# Mutations in a nanobody against YafQ

The target is the mRNA interferase toxin YafQ: MIQRDIEYSGQYSKDVKLAQKRHKDMNKLKYLMTLLINNTLPLPAVYKDHPLQGSWKGYRDAHVEPDWILIYKLTDKLLRFERTGTHAALFG

The starting nanobody, numbered sequentially along the chain like the target: QLQLVESGGGLVQAGGSMRLSCAASRNIDDYVMGWHRQAPGKQRELVAKIVGNFIYYADSVKGRFTISRDNTKNTVYLQMNSLKVEDTAVYYCAAIDILKGNSYWGQGTQVTVSS

The two are predicted to dock like this:
């Protein structure tokens, strides 16, 4: 049973506030994060969880909705929530 | 601001049972709820946590302690059975906001297990 330190980036905090302002269904994001916090892996296929490359090497992308993603880092000791938002906002 | 108030601590003989309660000032569905403890001269350690349908126990308490919750009362419980002297500690209720990561702690309740 793995216990990890959990971190939330400063930009993730701003991203969450923006999503709330835009009336996104925050229960969807919360549920995905709960799966990660509880080490429920692999994630269900619907999340299309996959590693990122390039400047995001070491991070993963999971889809809350088709154009709403969560970028996070997962190691044996660390779960870090880095960003959440649309592809354009995060990769554009 | 989430406030957490622990209760139920006290003195109990080894082999006995005790239930701790943690009353939250808001709905607990949005939080990872947990119990930690700190014995004299030791670092605070996670004892158990609950979020959604998932429960974790430290190895030292598995089979003896049960965490549960009552969402209608915004309360989390720790049922402690087969208590040992080494379970003596201040027990703290803690909550982590799932979405935002803010941590909240109660003031703690003393549990003393006598031989």
């Amino acid at each position: 049973m793995i216990q990890r330190d959990i971190e939330y980036s400063g930009q993730y905090s701003k991203d969450v506030k923006l999503a709330q302002k835009r009336h996104k269904d925050m229960n969807k994001l919360k549920y995905l994060m709960t799966l990660l916090i509880n080490n429920t892996l692999p994630l269900p296929a619907v999340y299309k969880d996959h590693p990122l490359q390039g400047s995001w090497k070491g991070y993963r992308d999971a889809h809350v909705e088709p154009d709403w993603i969560l970028i996070y880092k997962l190691t044996d000791k660390l779960l870090r929530f880095e960003r959440t938002g649309t592809h354009a906002a995060l990769f554009g | 601001q989430l406030q957490l108030v622990e209760s139920g601590g006290g003195l109990v003989q080894a082999g006995g049972s005790m239930r701790l309660s943690c009353a939250a000032s808001r709905n607990i569905d949005d939080y990872v709820m947990g119990w930690h403890r700190q014995a004299p001269g030791k670092q605070r350690e996670l004892v158990a946590k609950i979020v959604g349908n998932f429960i974790y126990y430290a190895d030292s308490v598995k089979g003896r302690f049960t965490i549960s919750r009552d969402n209608t009362k915004n309360t989390v419980y720790l049922q402690m059975n087969s208590l040992k002297v080494e379970d003596t500690a201040v027990y703290y209720c803690a909550a982590i906001d799932i979405l935002k990561g803010n941590s909240y702690w109660g003031q703690g309740t003393q549990v003393t297990v006598s031989s």

Every structure and outcome here is a computed prediction, untested by experiment.

1. We begin with leucine in place of the binder's Tyr56 and alanine in place of Gly101, and predicted binding is far weaker. The nanobody shifts: position 56 moves from target Met1 to Asp5, position 101 from target Tyr8 toward Gln20, and binder Ile98 leaves target Lys30. This mutant alone cannot tell us which mutation is responsible.

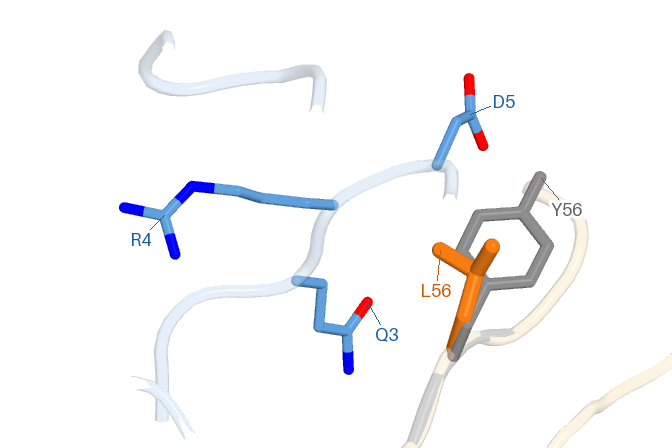
Leucine (orange) in place of Tyr56 (gray), with target Gln3, Arg4 and Asp5 (blue) and the old binder laid onto the new pose. Dashes in these pictures mark polar contacts in a single prediction; the text goes by what most predictions agree on, which may be fewer bonds.

2. With valine in place of Lys100, predicted binding is about the same. The lysine grazes target Tyr8 and Gln20, and the valine grazes Tyr8 and Val16, so the charge seems to contribute little. The start remains our working design.

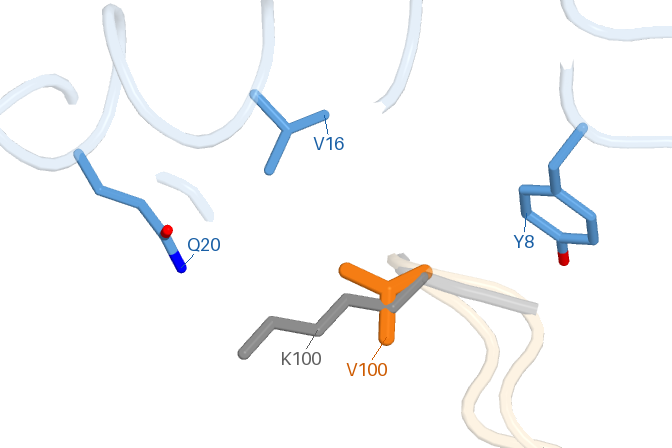
Valine in place of Lys100, with target Tyr8, Val16 and Gln20.

3. Tyrosine in place of Phe54, together with leucine in place of Ile96, makes predicted binding stronger. Either ring lies against target Asn38, but Leu96 reaches target Ile6, where isoleucine has no lasting contact. That hydrophobic pairing may help, though the mutations are not separated here. Both enter the working design.

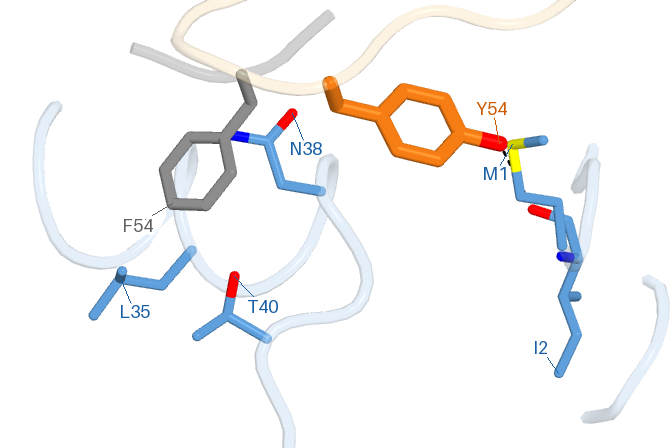
Tyrosine in place of Phe54, with target Leu35, Asn38 and Thr40.

4. Next comes asparagine in place of Lys49, and predicted binding is much weaker. The lysine hydrogen-bonds to target Gln3, while the shorter asparagine sits against Thr34 in a shifted pose. Binder Asp30 loses its salt bridge to target Lys30, and binder Tyr54 leaves target Asn38. This wider rearrangement probably explains the cost.

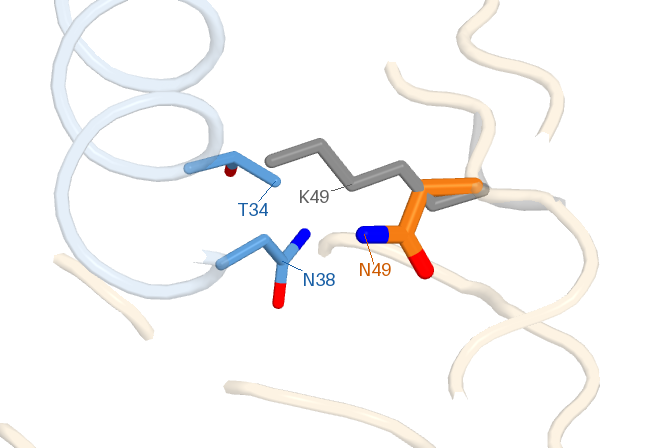
Asparagine in place of Lys49, with target Thr34 and Asn38, the old binder overlaid on the new pose.

5. Leucine in place of Tyr56, now alone, leaves predicted binding essentially unchanged. The side chain trades target Gln3 for Met1, and binder Val51 meets target Thr34, while binder Lys49 loses its hydrogen bond. This casts suspicion on Ala101 in the first mutant, although the background differs. We keep the working design.

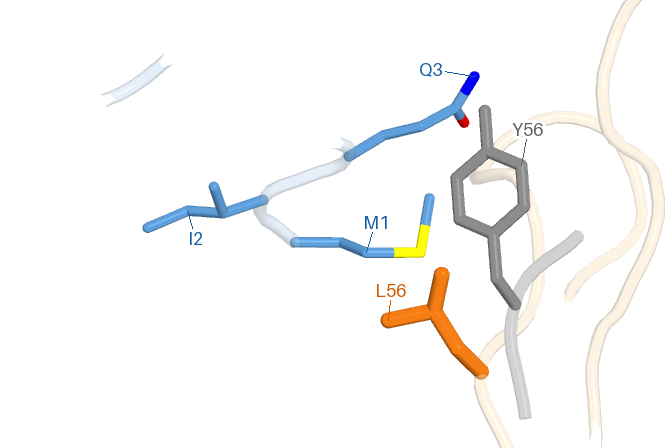
Leucine in place of Tyr56, with target Met1, Ile2 and Gln3.

6. With asparagine in place of Tyr56, predicted binding is stronger. Like leucine, it moves from target Gln3 to Met1, so that switch alone is an unlikely explanation. Here binder Leu46 also reaches Met1, and binder Lys49 exchanges its Gln3 hydrogen bond for one to the backbone of target Ile37. A small polar residue may let its neighbors settle more favorably. We carry Asn56 forward.

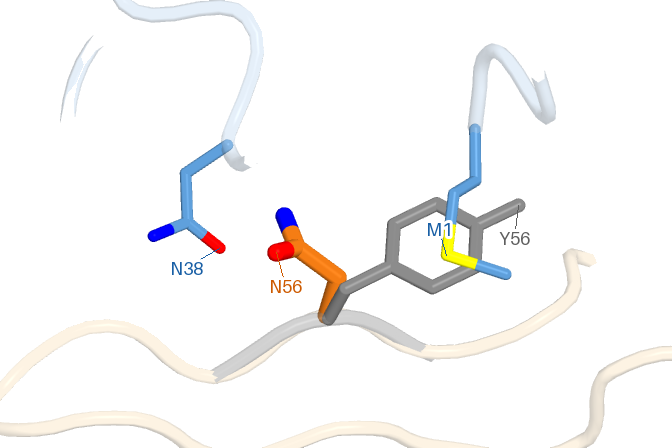
Asparagine in place of Tyr56, with target Met1 and Asn38, the old binder overlaid on the new pose.

7. This mutant has proline in place of Asn53, phenylalanine in place of Tyr54 and leucine in place of Asp97, and its predicted binding is stronger. Pro53 gains a faint contact with target Thr34, while positions 54 and 97 keep their partners. Binder Val51 spreads onto target Ile37 and Asn38, though Lys49 in the binder loses its backbone bond. Proline may stiffen the loop, and leucine removes a charge beside target Tyr8, but neither effect is isolated. All three join the working design.

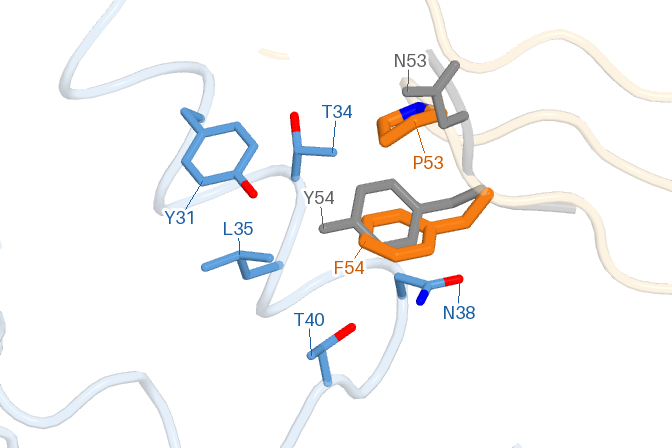
Phenylalanine in place of Tyr54 and proline in place of Asn53, with target Thr34, Leu35 and Asn38.

8. Tyrosine in place of Phe54, by itself, makes no real difference to predicted binding. Both rings cover Thr34, Leu35 and Asn38 on a target helix. The hydroxyl looks dispensable, which points to the accompanying mutations as the source of the gains in mutants 3 and 7. Phe54 stays.

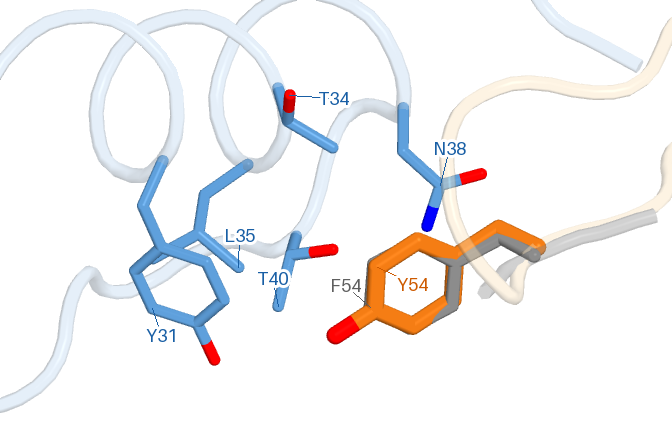
Tyrosine in place of Phe54, with target Thr34, Leu35 and Asn38.

9. With valine in place of Ala58, predicted binding holds level. The larger side chain turns a glancing contact with target Met1 into a firmer one. Chain ends are often mobile, which may be why this earns nothing.

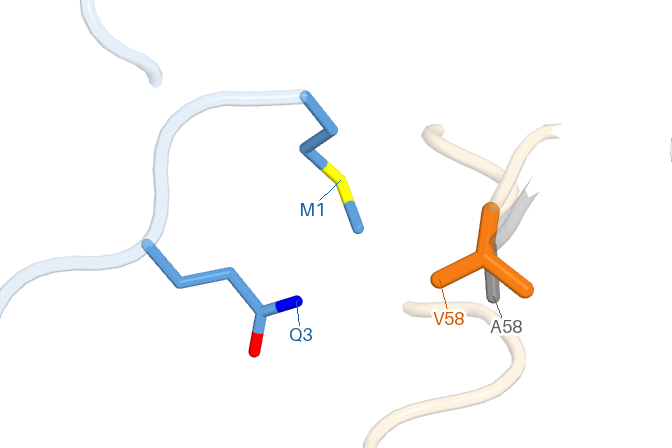
Valine in place of Ala58, with target Met1 and Gln3.

10. Serine in place of Val32 gives about the same predicted binding. Valine rests against target Ile37, whereas serine finds no consistent partner. Binder Lys49 regains its hydrogen bond to the Ile37 backbone, so either that compensates or the valine contact matters little.

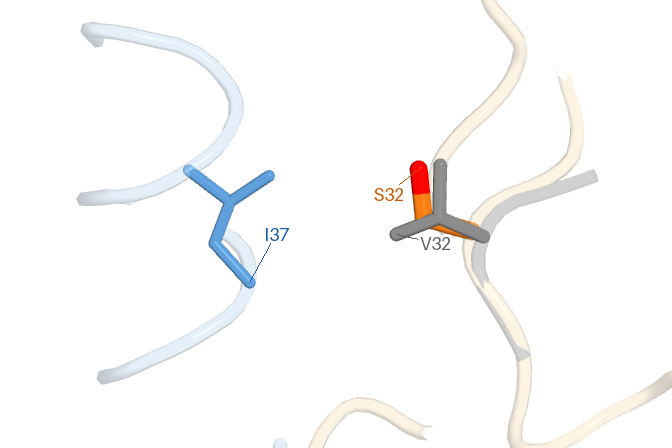
Serine in place of Val32, with target Ile37.

11. Now take glutamine in place of Phe54, glutamine in place of Lys100 and tyrosine in place of Gly101: predicted binding is far weaker. Gln54 hydrogen-bonds to target Asn38 but gives up the ring's coverage of Thr34 and Leu35. Gln100 only skims target Tyr8, and Tyr101 presses against it. Losing the ring is a plausible cause, as is adding bulk at 101.

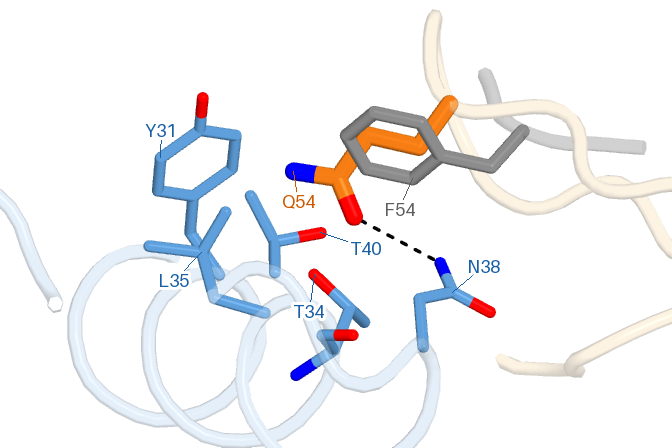
Glutamine in place of Phe54, with target Thr34, Leu35 and Asn38.

12. Glutamine in place of Gly52, tyrosine in place of Phe54 and tryptophan in place of Leu99 make predicted binding much weaker. Positions 52 and 54 keep their contacts. Trp99 reaches beyond target Leu29 and Lys30 to Val16, Met26 and Met33, but loses the backbone hydrogen bond to Tyr12. Binder Val51 also slips off target Ile37 and Asn38. Since Tyr54 alone is harmless, the suspects are an oversized tryptophan and the loss of a flexible glycine.

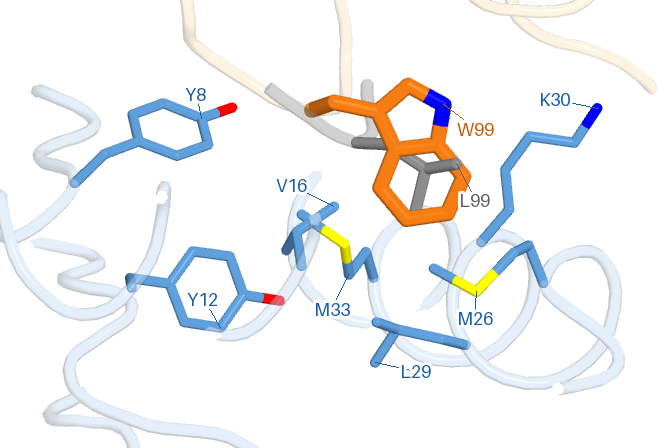
Tryptophan in place of Leu99, with target Tyr12, Val16, Met26, Leu29, Lys30 and Met33.

13. With valine in place of Leu99, predicted binding hardly moves. Valine exchanges target Leu29 for Val16, stays against Lys30 and preserves the backbone hydrogen bond to Tyr12. A modest aliphatic side chain that permits this bond seems sufficient.

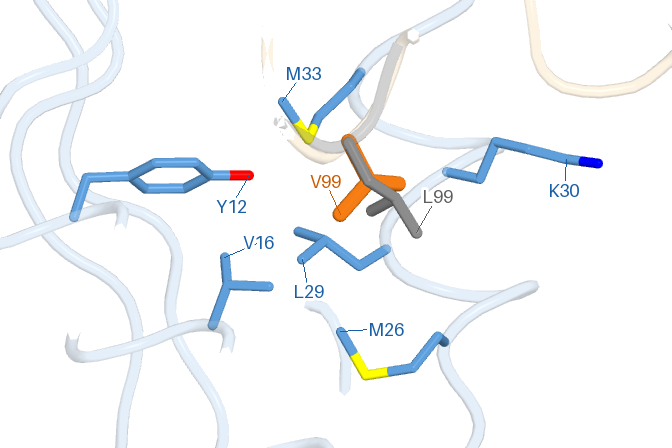
Valine in place of Leu99, with target Tyr12, Val16, Leu29 and Lys30.

14. Here we have aspartate in place of Val51, isoleucine in place of Leu96 and phenylalanine in place of Gly101, and predicted binding is far weaker. The nanobody cannot be placed reliably, so we have no new contacts to read. Val51 normally nestles against target Thr34, Ile37 and Asn38, where burying a charge is likely costly. The other mutations, both near target Tyr8, may contribute.

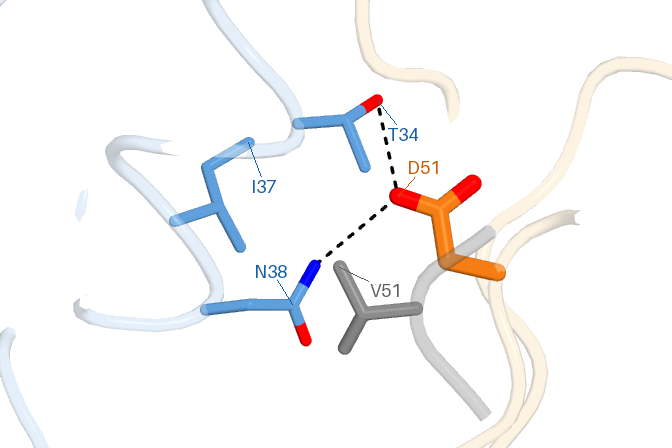
Aspartate in place of Val51, with target Thr34, Ile37 and Asn38.

15. With proline in place of Ile55, asparagine in place of Leu97 and glycine in place of Lys100, predicted binding becomes much weaker. Position 55 stays off the target, Asn97 gains a backbone hydrogen bond to target Tyr8, and Gly100 loses only faint contacts with target Val16 and Gln20. The contacts do not explain the drop; proline and glycine may disturb the binder's own backbone.

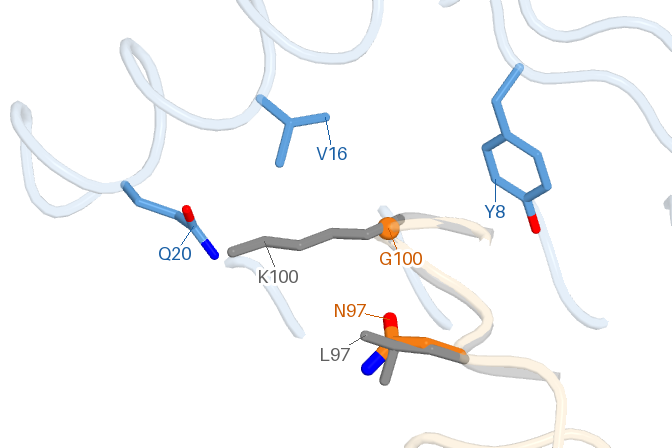
Glycine in place of Lys100 and asparagine in place of Leu97, with target Tyr8, Val16 and Gln20.

16. Histidine in place of Phe54 and tyrosine in place of Leu96 give far weaker predicted binding. The smaller, more polar histidine keeps target Asn38 but lets go of Thr34 and Leu35. Tyr96 loses leucine's light contact with target Ile6 and Tyr8. Either loss of nonpolar contact could matter.

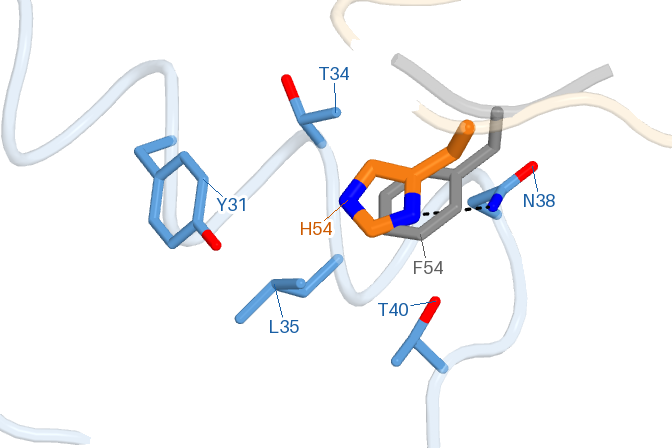
Histidine in place of Phe54, with target Thr34, Leu35 and Asn38.

17. With tryptophan in place of Asp29 and arginine in place of Lys100, predicted binding stays about level. Position 29 merely brushes target Lys30 either way. Arginine goes beyond lysine's light contacts to hydrogen-bond with target Gln20, but it also lies against target Lys17, whose like charge may cancel the benefit.

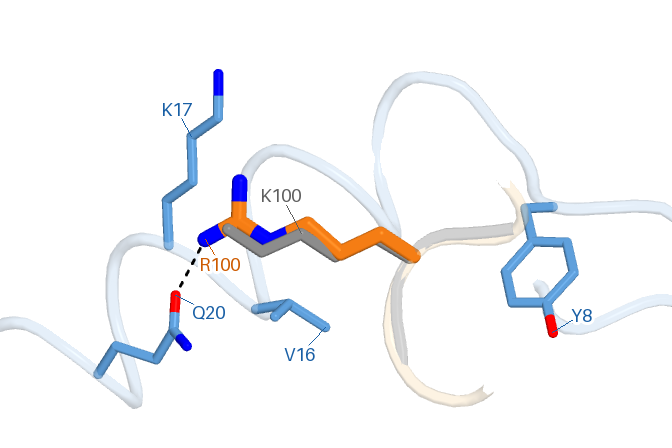
Arginine in place of Lys100, with target Lys17 and Gln20.

18. Leucine in place of Val32 leaves predicted binding much as it is. Valine's snug contact with target Ile37 gives way to looser ones with Ile6 and Ile37. Taken with the serine mutant, this suggests a tolerant position.

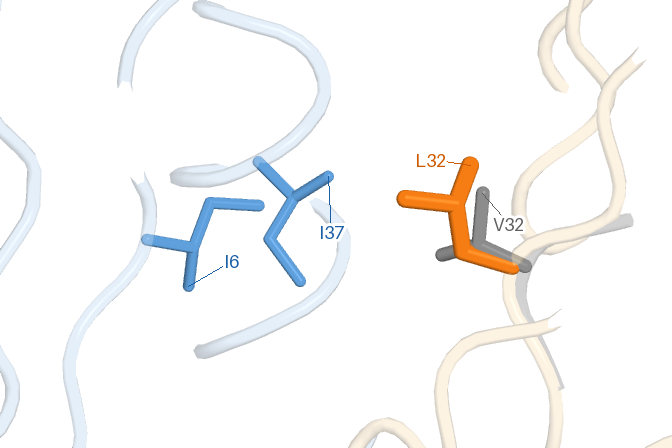
Leucine in place of Val32, with target Ile6 and Ile37.

19. Methionine in place of Phe54, paired with leucine in place of Ile98, makes predicted binding weaker. Leu98 retains the backbone hydrogen bond to target Tyr8 and the contact with Lys30, and adds Met33 and Thr34. Met54 holds only target Asn38. Reduced coverage of the helix at 54 seems the likelier cause, though neither mutation is tested alone.

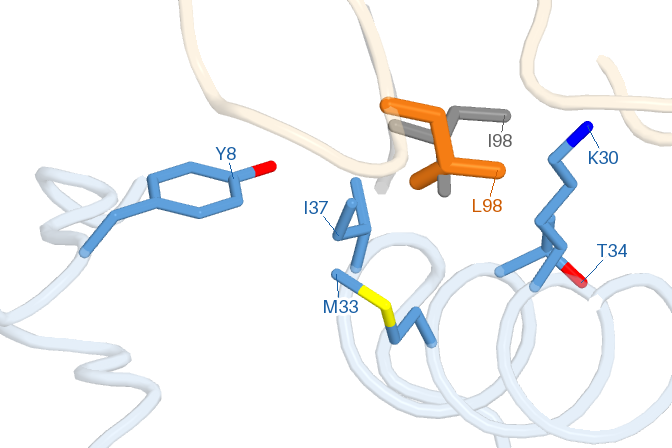
Leucine in place of Ile98, with target Tyr8, Lys30, Met33 and Thr34.

The best design overall is mutant 7, with far stronger predicted binding than the start, from which it differs by Pro53, Asn56, Leu96 and Leu97: QLQLVESGGGLVQAGGSMRLSCAASRNIDDYVMGWHRQAPGKQRELVAKIVGPFINYADSVKGRFTISRDNTKNTVYLQMNSLKVEDTAVYYCAALLILKGNSYWGQGTQVTVSS

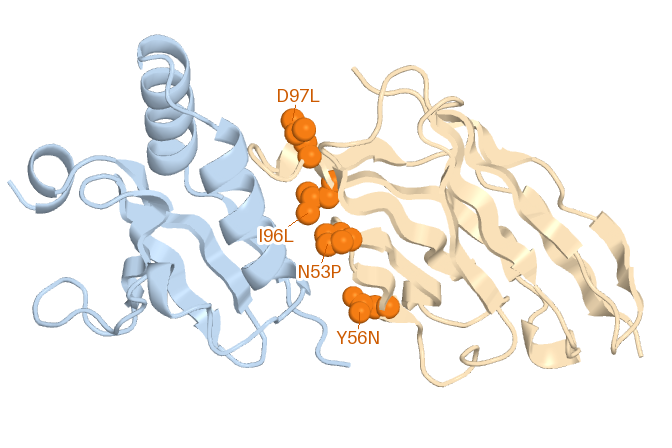
The final complex, with the target pale blue, the binder pale orange and side chains that differ from the start as orange spheres.

So what does YafQ want from a binder? Against the target helix bearing Thr34, Leu35, Ile37 and Asn38, the predictions favor a compact hydrophobic residue at binder position 51 and phenylalanine or tyrosine at 54. They favor aliphatic residues at 98 and 99, with backbone hydrogen bonds to target Tyr8 and Tyr12, and they retain the salt bridge from binder Asp30 to target Lys30. Near the target's N-terminus, they prefer lysine at binder position 49 and asparagine at 56. The binder's Pro53, Leu96 and Leu97 are favored too, though only tested in combination, while positions 32, 58 and 100 tolerate the single mutations tried.

The predictions argue against shortening binder Lys49 to asparagine. Less certainly, because these come with other mutations, they disfavor a charge at 51, glutamine, histidine or methionine at 54, proline at 55, a bulky ring at 96 or 99, and replacing the glycines at 52 and 101. Throughout, extra contacts appear to count for less than keeping the helix covered and the bonds to target Tyr8 and Tyr12 intact.